Client: My target is a DUF6455 domain-containing protein from Roseobacteraceae, possibly just one domain of it: MAHLLGDPALHFWLTRSVARVMGLSLYDEMQEGSLSSADYAQMVTRCRGCALVEACERWLASSAPGAGQPPPGCPNAERLHALKRRH

The starting binder is a nanobody, numbered sequentially rather than by an antibody scheme: QVQLQESGGGLVQAGGSLRLSCAASGRSLINYAVGWYRQAPGKEREFVATIITDDLTLYADSVKGRFTISRDNAKNTVYLQMNSLKPEDTAVYYCAAADLRSPKILKRLYFDYDYWGQGTQVTVSS

Predicted structure:
């Protein structure tokens, strides 16, 4: 298959929810200037390429708030860690 | 405490255009993600478009390039401009809003939107 990107709406909310479990508000990061709209859109696009959606959903259902790490294999792990270090 | 009302639906020939409106009352939508979803008879509700900020919009692949989502904060209204309409675009169109500052974790198909409209019918004939 030449194109394997996941549903944009699902992956927007997965990206947002993973950040929330890690104690991050991506919307607040944008308002503070730590995350541009373009960077946020890239995070969503990276998430759309993830093959581990079911594992991510299970992680979201089972994780306690304040997690120090994103789900294993998360395409946004580096960006999320960078945002978390600023706090 | 936020009410959403869709309008602008109707019957249109294939290749035509419609503009849907989602007017909000009660509270400003400025800190909300606002999306359009549609449901054809016998099918599950599907994502069409979402506006998060004026510079951050998302589209389903099936409508990208044909549909444009925008907002007018002064009128507290979100628009869906639908061009080059096809019969497969026939559906009830719903708008929905979710507070972007909410700590809620959203992982279900419809993403637990805080508010939904009642829907407006779009019918595209050949």
């Amino acid at each position: 298959m030449a194109h394997l990107l996941g549903d944009p709406a699902l992956h927007f909310w997965l990206t947002r929810s993973v950040a929330r479990v890690m104690g991050l508000s991506l919307y607040d990061e944008m308002q503070e200037g730590s995350l541009s709209s373009a960077d946020y859109a890239q995070m969503v696009t990276r998430c759309r390429g993830c093959a581990l959606v079911e594992a991510c959903e299970r992680w979201l259902a089972s994780s306690a708030p304040g997690a120090g790490q994103p789900p294993p294999g998360c395409p946004n792990a580096e960006r999320l860690h960078a945002l978390k270090r600023r706090h | 405490q936020v009410q959403l009302q869709e309008s602008g639906g109707g019957l249109v020939q294939a290749g035509g255009s419609l503009r849907l409106s989602c007017a909000a009352s009660g509270r400003s939508l400025i800190n909300y993600a606002v999306g359009w979803y549609r449901q054809a008879p016998g099918k599950e509700r599907e994502f069409v478009a979402t506006i998060i900020t004026d510079d951050l919009t998302l589209y389903a692949d099936s409508v990208k390039g044909r549909f444009t989502i925008s907002r007018d904060n002064a009128k507290n209204t979100v628009y869906l401009q639908m061009n080059s309409l096809k019969p497969e675009d026939t559906a009830v169109y719903y708008c929905a809003a979710a507070d972007l500052r909410s700590p809620k974790i959203l992982k279900r198909l419809y993403f637990d939107y805080d508010y939904w409209g009642q829907g407006t019918q779009v019918t595209v004939s050949s």

Where does it sit?

Consultant: All structures and outcomes here are predictions, with no binding measurements behind them. The site is mostly helical. The binder's CDR3 lies along the target's Trp13, Arg16, Ser17, Arg20 and Tyr27, while CDR2 covers target Phe12, Tyr40 and Ala41. The framework reaches target Pro8, Ala9 and Arg48. Each candidate is compared with the template, meaning the best design so far.

Client: What does R101W do in CDR3?

Consultant: It is predicted to bind far worse. Binder Arg101 rests against target Tyr27 and makes a backbone hydrogen bond to target Arg20. With tryptophan, no reliable complex emerges, so I can only infer that a rigid double ring fits poorly where a flexible, charged chain lay.

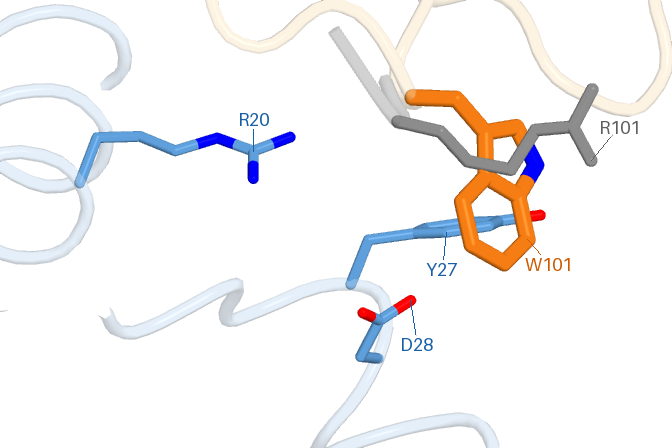
R101W is shown with the old side chain in gray, the new one in orange, and target Arg20, Tyr27 and Asp28 in blue. These views use one predicted model apiece and draw its polar contacts as dashes; the text follows the consensus of the predictions, so the two can differ.

Client: And K107A, further along that loop?

Consultant: Predicted binding is about the same, so the template stays. Binder Lys107 leans on target Leu60 and Ala61, whereas alanine makes no lasting contact. That suggests the lysine's contacts contribute little.

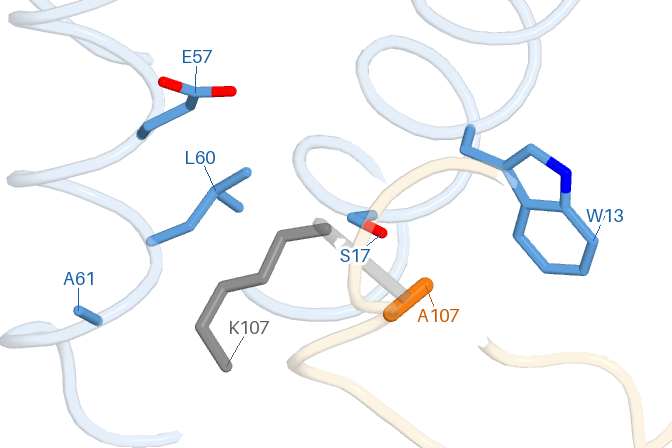
K107A appears with target Trp13, Ser17, Glu57, Leu60 and Ala61.

Client: How does L100W+F111V fare?

Consultant: This candidate is predicted to bind far worse. Binder Leu100 sits against target Tyr27 and forms backbone hydrogen bonds to target Arg16 and Arg20, while binder Phe111 has no consistent contact. The edited nanobody cannot be placed with confidence. Tryptophan may crowd the loop, but the two edits cannot be separated.

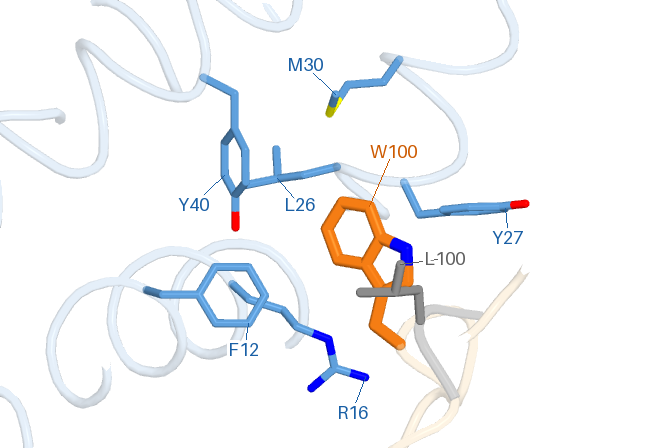
L100W is drawn among target Phe12, Arg16, Leu26, Tyr27, Met30 and Tyr40.

Client: What about K107P?

Consultant: It is predicted to bind about as well as the template and is not kept. Proline only grazes target Leu60 and Ala61, where the lysine rested. The loop apparently tolerates both a lost charge and a more restricted backbone here.

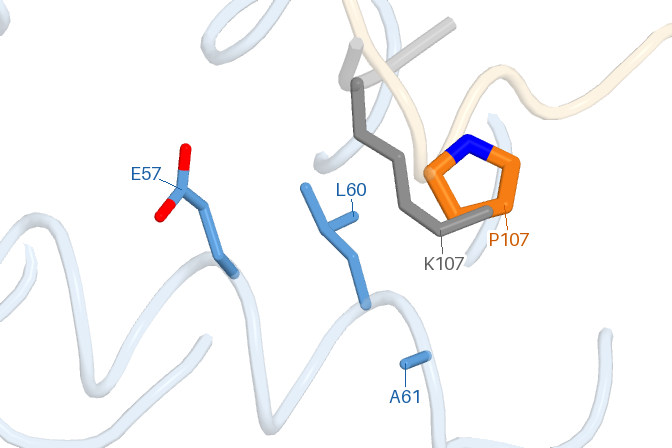
K107P is shown beside target Glu57, Leu60 and Ala61.

Client: What happens with L100Y?

Consultant: Binding is predicted to be far worse. Leucine's contacts with target Arg16, Arg20 and Tyr27 give way to a complex with no dependable arrangement. Since this edit stands alone, it suggests that a large aromatic ring is a poor fit at binder position 100.

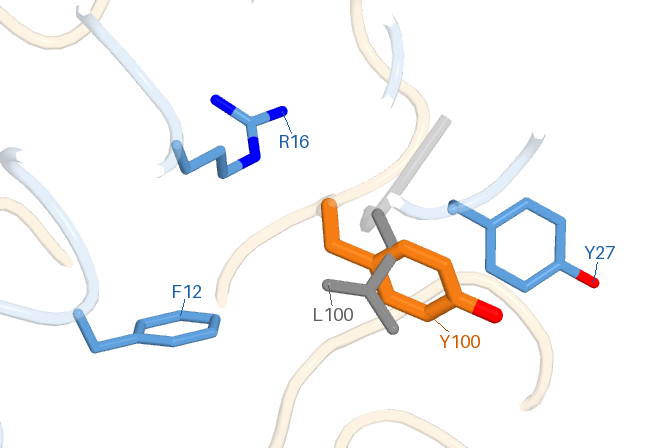
L100Y appears with target Phe12, Arg16 and Tyr27.

Client: And L58V, in CDR2?

Consultant: That is also predicted to bind far worse. Binder Leu58 presses against target Phe12, and the valine version finds no convincing placement. Valine is still hydrophobic, but it is shorter and branches nearer the backbone, so it may fail to reach the ring.

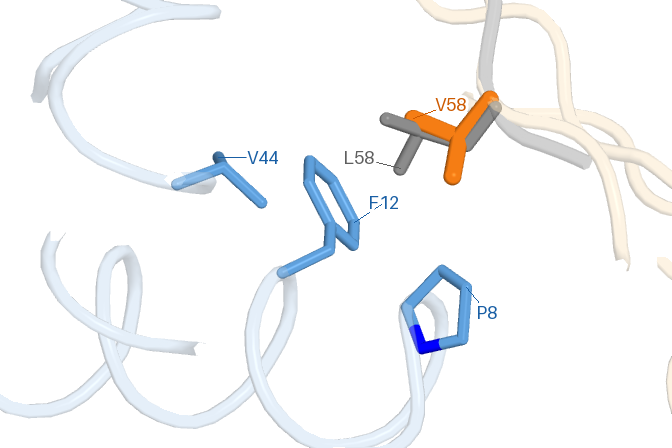
L58V is drawn with target Pro8, Phe12 and Val44.

Client: What does L56F do?

Consultant: It is predicted to bind better and becomes the template. Binder Leu56 touches target Tyr40 and Ala41; phenylalanine keeps both and reaches target Phe12 and Val44 too. Its broader ring plausibly fills this hydrophobic patch more completely. Elsewhere, binder Thr53 gains packing against target Met30 and a hydrogen bond to target Ser37, while binder Lys107 leaves target Leu60.

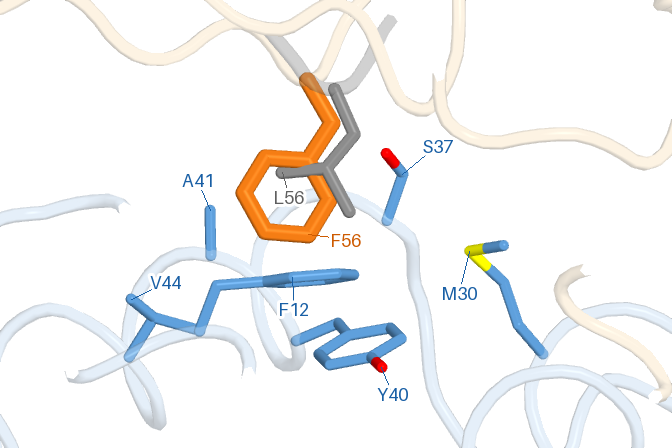
L56F is shown among target Phe12, Met30, Ser37, Tyr40, Ala41 and Val44.

Client: How does L58Q do on that template?

Consultant: The prediction is for far worse binding. Binder Leu58 now contacts target Pro8 as well as Phe12, but with glutamine the docking is uncertain. A polar amide probably suits those nonpolar rings poorly. Taken with valine, this suggests that both shape and hydrophobicity matter here.

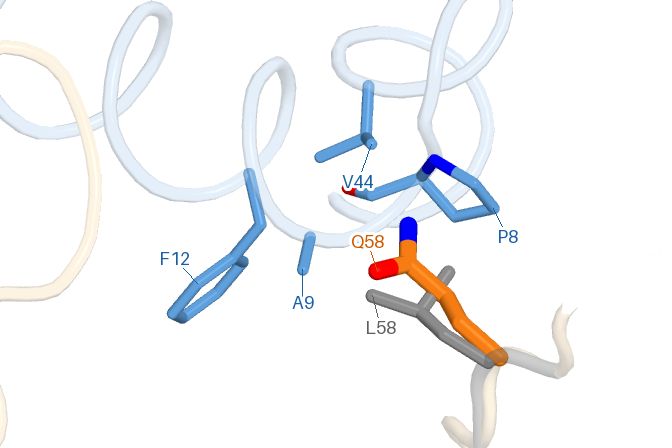
L58Q is laid onto the earlier design's pose, with target Pro8, Ala9, Phe12 and Val44.

Client: What about S102V+L109V, both in CDR3?

Consultant: The pair is predicted to bind worse. Binder Val102 keeps serine's backbone hydrogen bonds to target Arg16 and Arg20, but its neighbours lose theirs: Arg101 to target Arg20, and Lys104 to target Arg16. Binder Pro103 gains contact with target Arg20, and binder Val109 only brushes target Glu57, which leucine rested against. Branching at 102 may distort the loop, though either edit could be responsible.

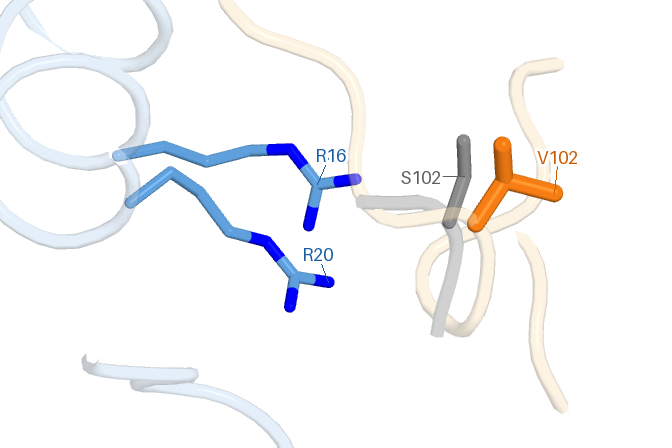
S102V appears beside target Arg16 and Arg20.

Client: And I52R+S102E?

Consultant: This one is predicted to bind far worse. In the template, binder Ile52 lies on target Phe12 and binder Ser102 bonds through the backbone to target Arg16 and Arg20; the candidate has no trustworthy pose. Glutamate near arginines sounds attractive, but backbone bonds depend on loop geometry, and arginine at 52 puts a charge into a hydrophobic contact. Neither edit can be singled out.

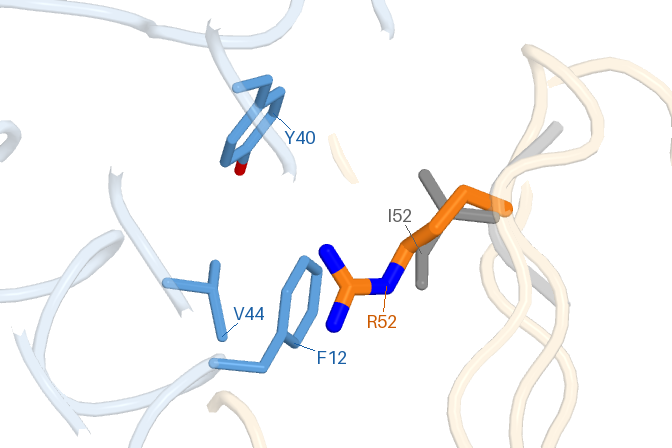
I52R is overlaid on the earlier design's pose, with target Phe12, Tyr40 and Val44.

Client: What comes of S28T+L109G?

Consultant: It is predicted to bind better, and both edits enter the template. Binder position 28, in CDR1, has no regular target contact as serine or threonine. Binder Gly109 gives up leucine's packing against target Glu57, only skimming that residue and target Leu10. The contacts do not explain the gain. Glycine might let the loop turn more easily, but the credit belongs to the pair.

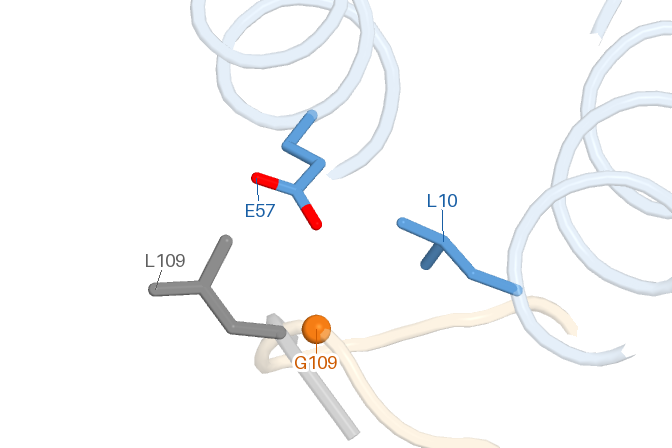
L109G is shown with target Leu10 and Glu57.

Client: How about I30F+L100I?

Consultant: Predicted binding gets worse. Binder Ile30 lightly touches target Tyr27, and phenylalanine loses even that. Binder Ile100 contacts target Phe12, Trp13 and Tyr27 and keeps the backbone bond to target Arg16, but drops leucine's bond to Arg20. The binder also loses Asp99's backbone bond to target Arg16, Asn31's packing with target Tyr27 and Thr53's with target Met30. The new packing may not repay those losses, whichever edit causes them.

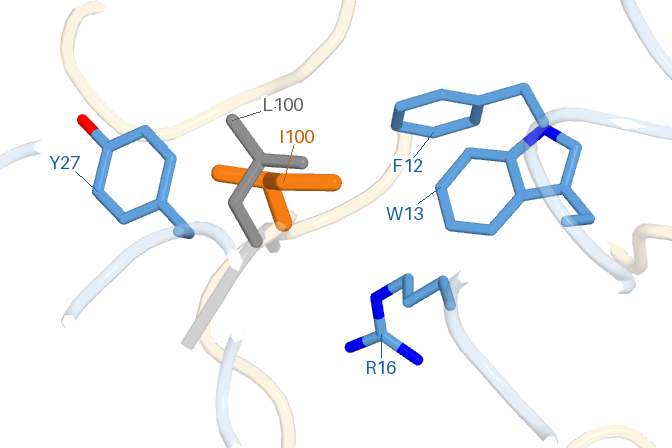
L100I is drawn among target Phe12, Trp13, Arg16 and Tyr27.

Client: What does F56S do?

Consultant: It is predicted to bind far worse. Binder Phe56 covers target Phe12, Tyr40 and Ala41, and with serine the nanobody has no well-defined position. A small polar side chain probably leaves that patch unfilled, consistent with phenylalanine outperforming leucine.

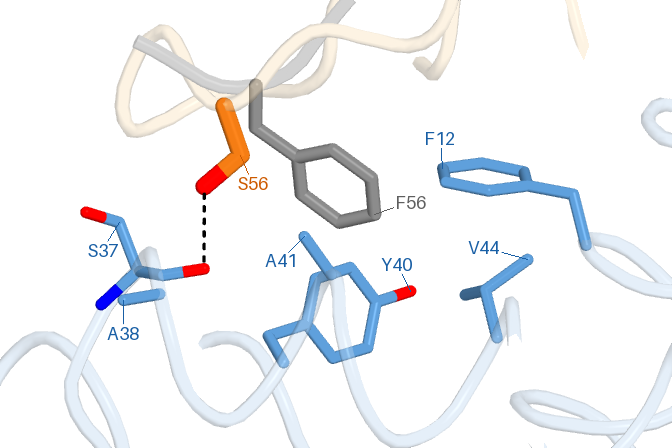
F56S appears with target Phe12, Ser37, Ala38, Tyr40, Ala41 and Val44.

Client: And K107Y?

Consultant: This candidate is predicted to bind better and becomes the template. At this stage neither lysine nor tyrosine at binder position 107 holds a contact with the target. Binder Leu100 does gain packing against target Phe12, so an indirect effect on the loop is possible, though the cause is unclear. Charge removal alone seems insufficient, since alanine and proline made little difference on the starting design.

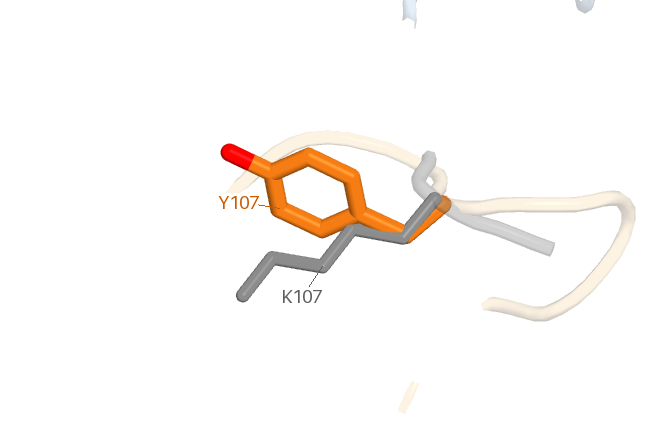
K107Y is shown with no target residue close enough to draw.

Client: How does S102I+G109M fare?

Consultant: It is predicted to bind far worse. Binder Ile102 keeps serine's backbone bond to target Arg20 but loses the one to Arg16, and binder Met109 lacks glycine's faint contacts with target Leu10 and Glu57. Binder Ala33, Leu100 and Ile105 come away from target Trp13, Phe12 and Ser17, respectively. Binder Thr53 regains its bond to target Ser37, and binder Phe56 its contact with target Val44, apparently without compensating. Either edit could drive the loss.

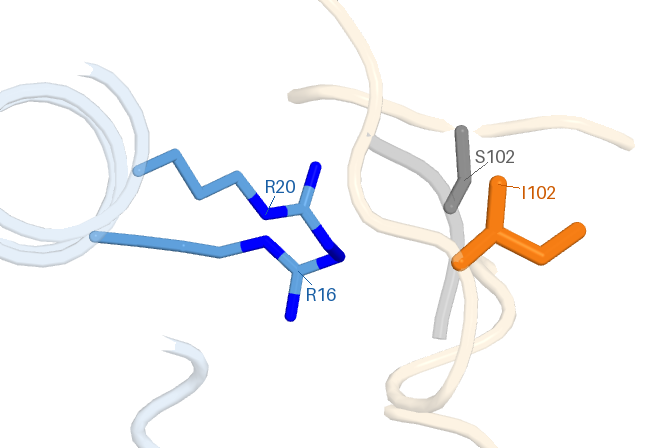
S102I is drawn beside target Arg16 and Arg20.

Client: What about G109Y?

Consultant: Worse binding is predicted, so glycine stays. Binder Tyr109 settles against target Ala9 and Leu10, where glycine only skimmed Leu10 and Glu57. Binder Thr53, Phe56 and Ile105 gain contacts with target Ser37, Val44 and Val21, respectively. Yet binder Ala33, Leu100 and Ile105 again lose target Trp13, Phe12 and Ser17. Bulk at 109 may shift the binder away from more valuable packing.

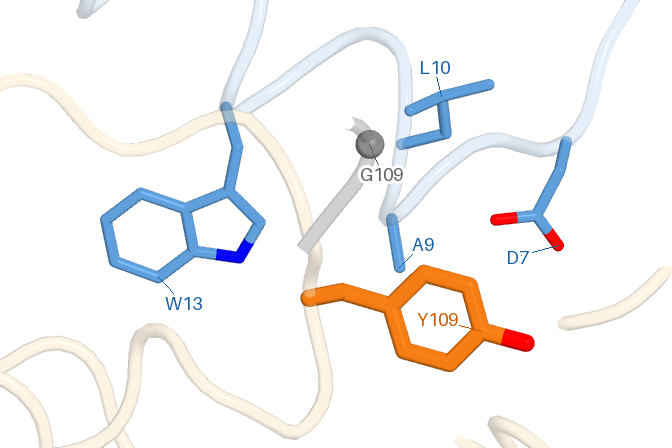
G109Y is shown with the old binder laid onto the new pose, alongside target Asp7, Ala9, Leu10 and Trp13.

Client: Which design comes out best overall?

Consultant: The one carrying S28T+L56F+K107Y+L109G. It is predicted to bind far better than the starting nanobody, with a confidently modelled interface. Its sequence is: QVQLQESGGGLVQAGGSLRLSCAASGRTLINYAVGWYRQAPGKEREFVATIITDDFTLYADSVKGRFTISRDNAKNTVYLQMNSLKPEDTAVYYCAAADLRSPKILYRGYFDYDYWGQGTQVTVSS

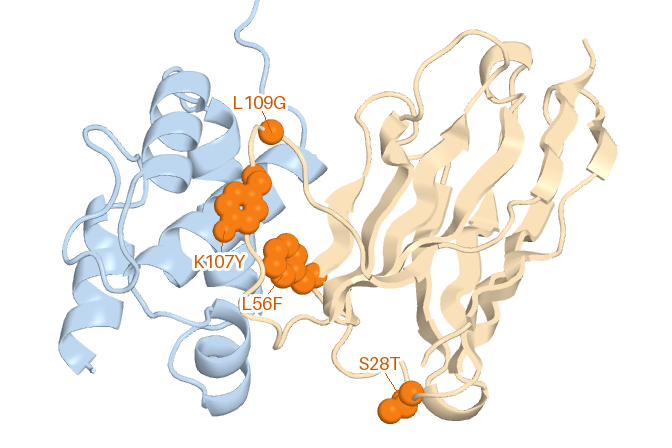
The whole final complex shows the target in pale blue, the binder in pale orange, and side chains that differ from the start as orange spheres.

Client: So what does this target want from a binder?

Consultant: The predictions favor close hydrophobic cover around target Phe12. In the binder, that means Ile52, leucine at 58, and phenylalanine at 56, whose ring also spans target Tyr40 and Ala41. Target Trp13 is surrounded by binder Ala33, Ala98, Leu106, Phe111 and Tyr113. In the framework, Phe47 meets target Pro8 and Ala9, and Asp61 forms a salt bridge with target Arg48, though no candidate tests either.

They also favor a CDR3 shaped to make backbone hydrogen bonds with target Arg16, Ser17 and Arg20, keeping binder Leu100, Arg101 and Ser102. Tyrosine is favored at binder position 107 despite having no direct contact, and glycine at 109, although its gain comes paired with Thr28.

In the binder, the predictions argue against large aromatics at 100 or 101, tyrosine at 109, and smaller or polar side chains at 56 and 58. Larger residues at 102 also look risky, though they appear only in paired edits. Extra contacts seem useful only when the packing around target Phe12 and Trp13 and the loop's backbone bonds are preserved.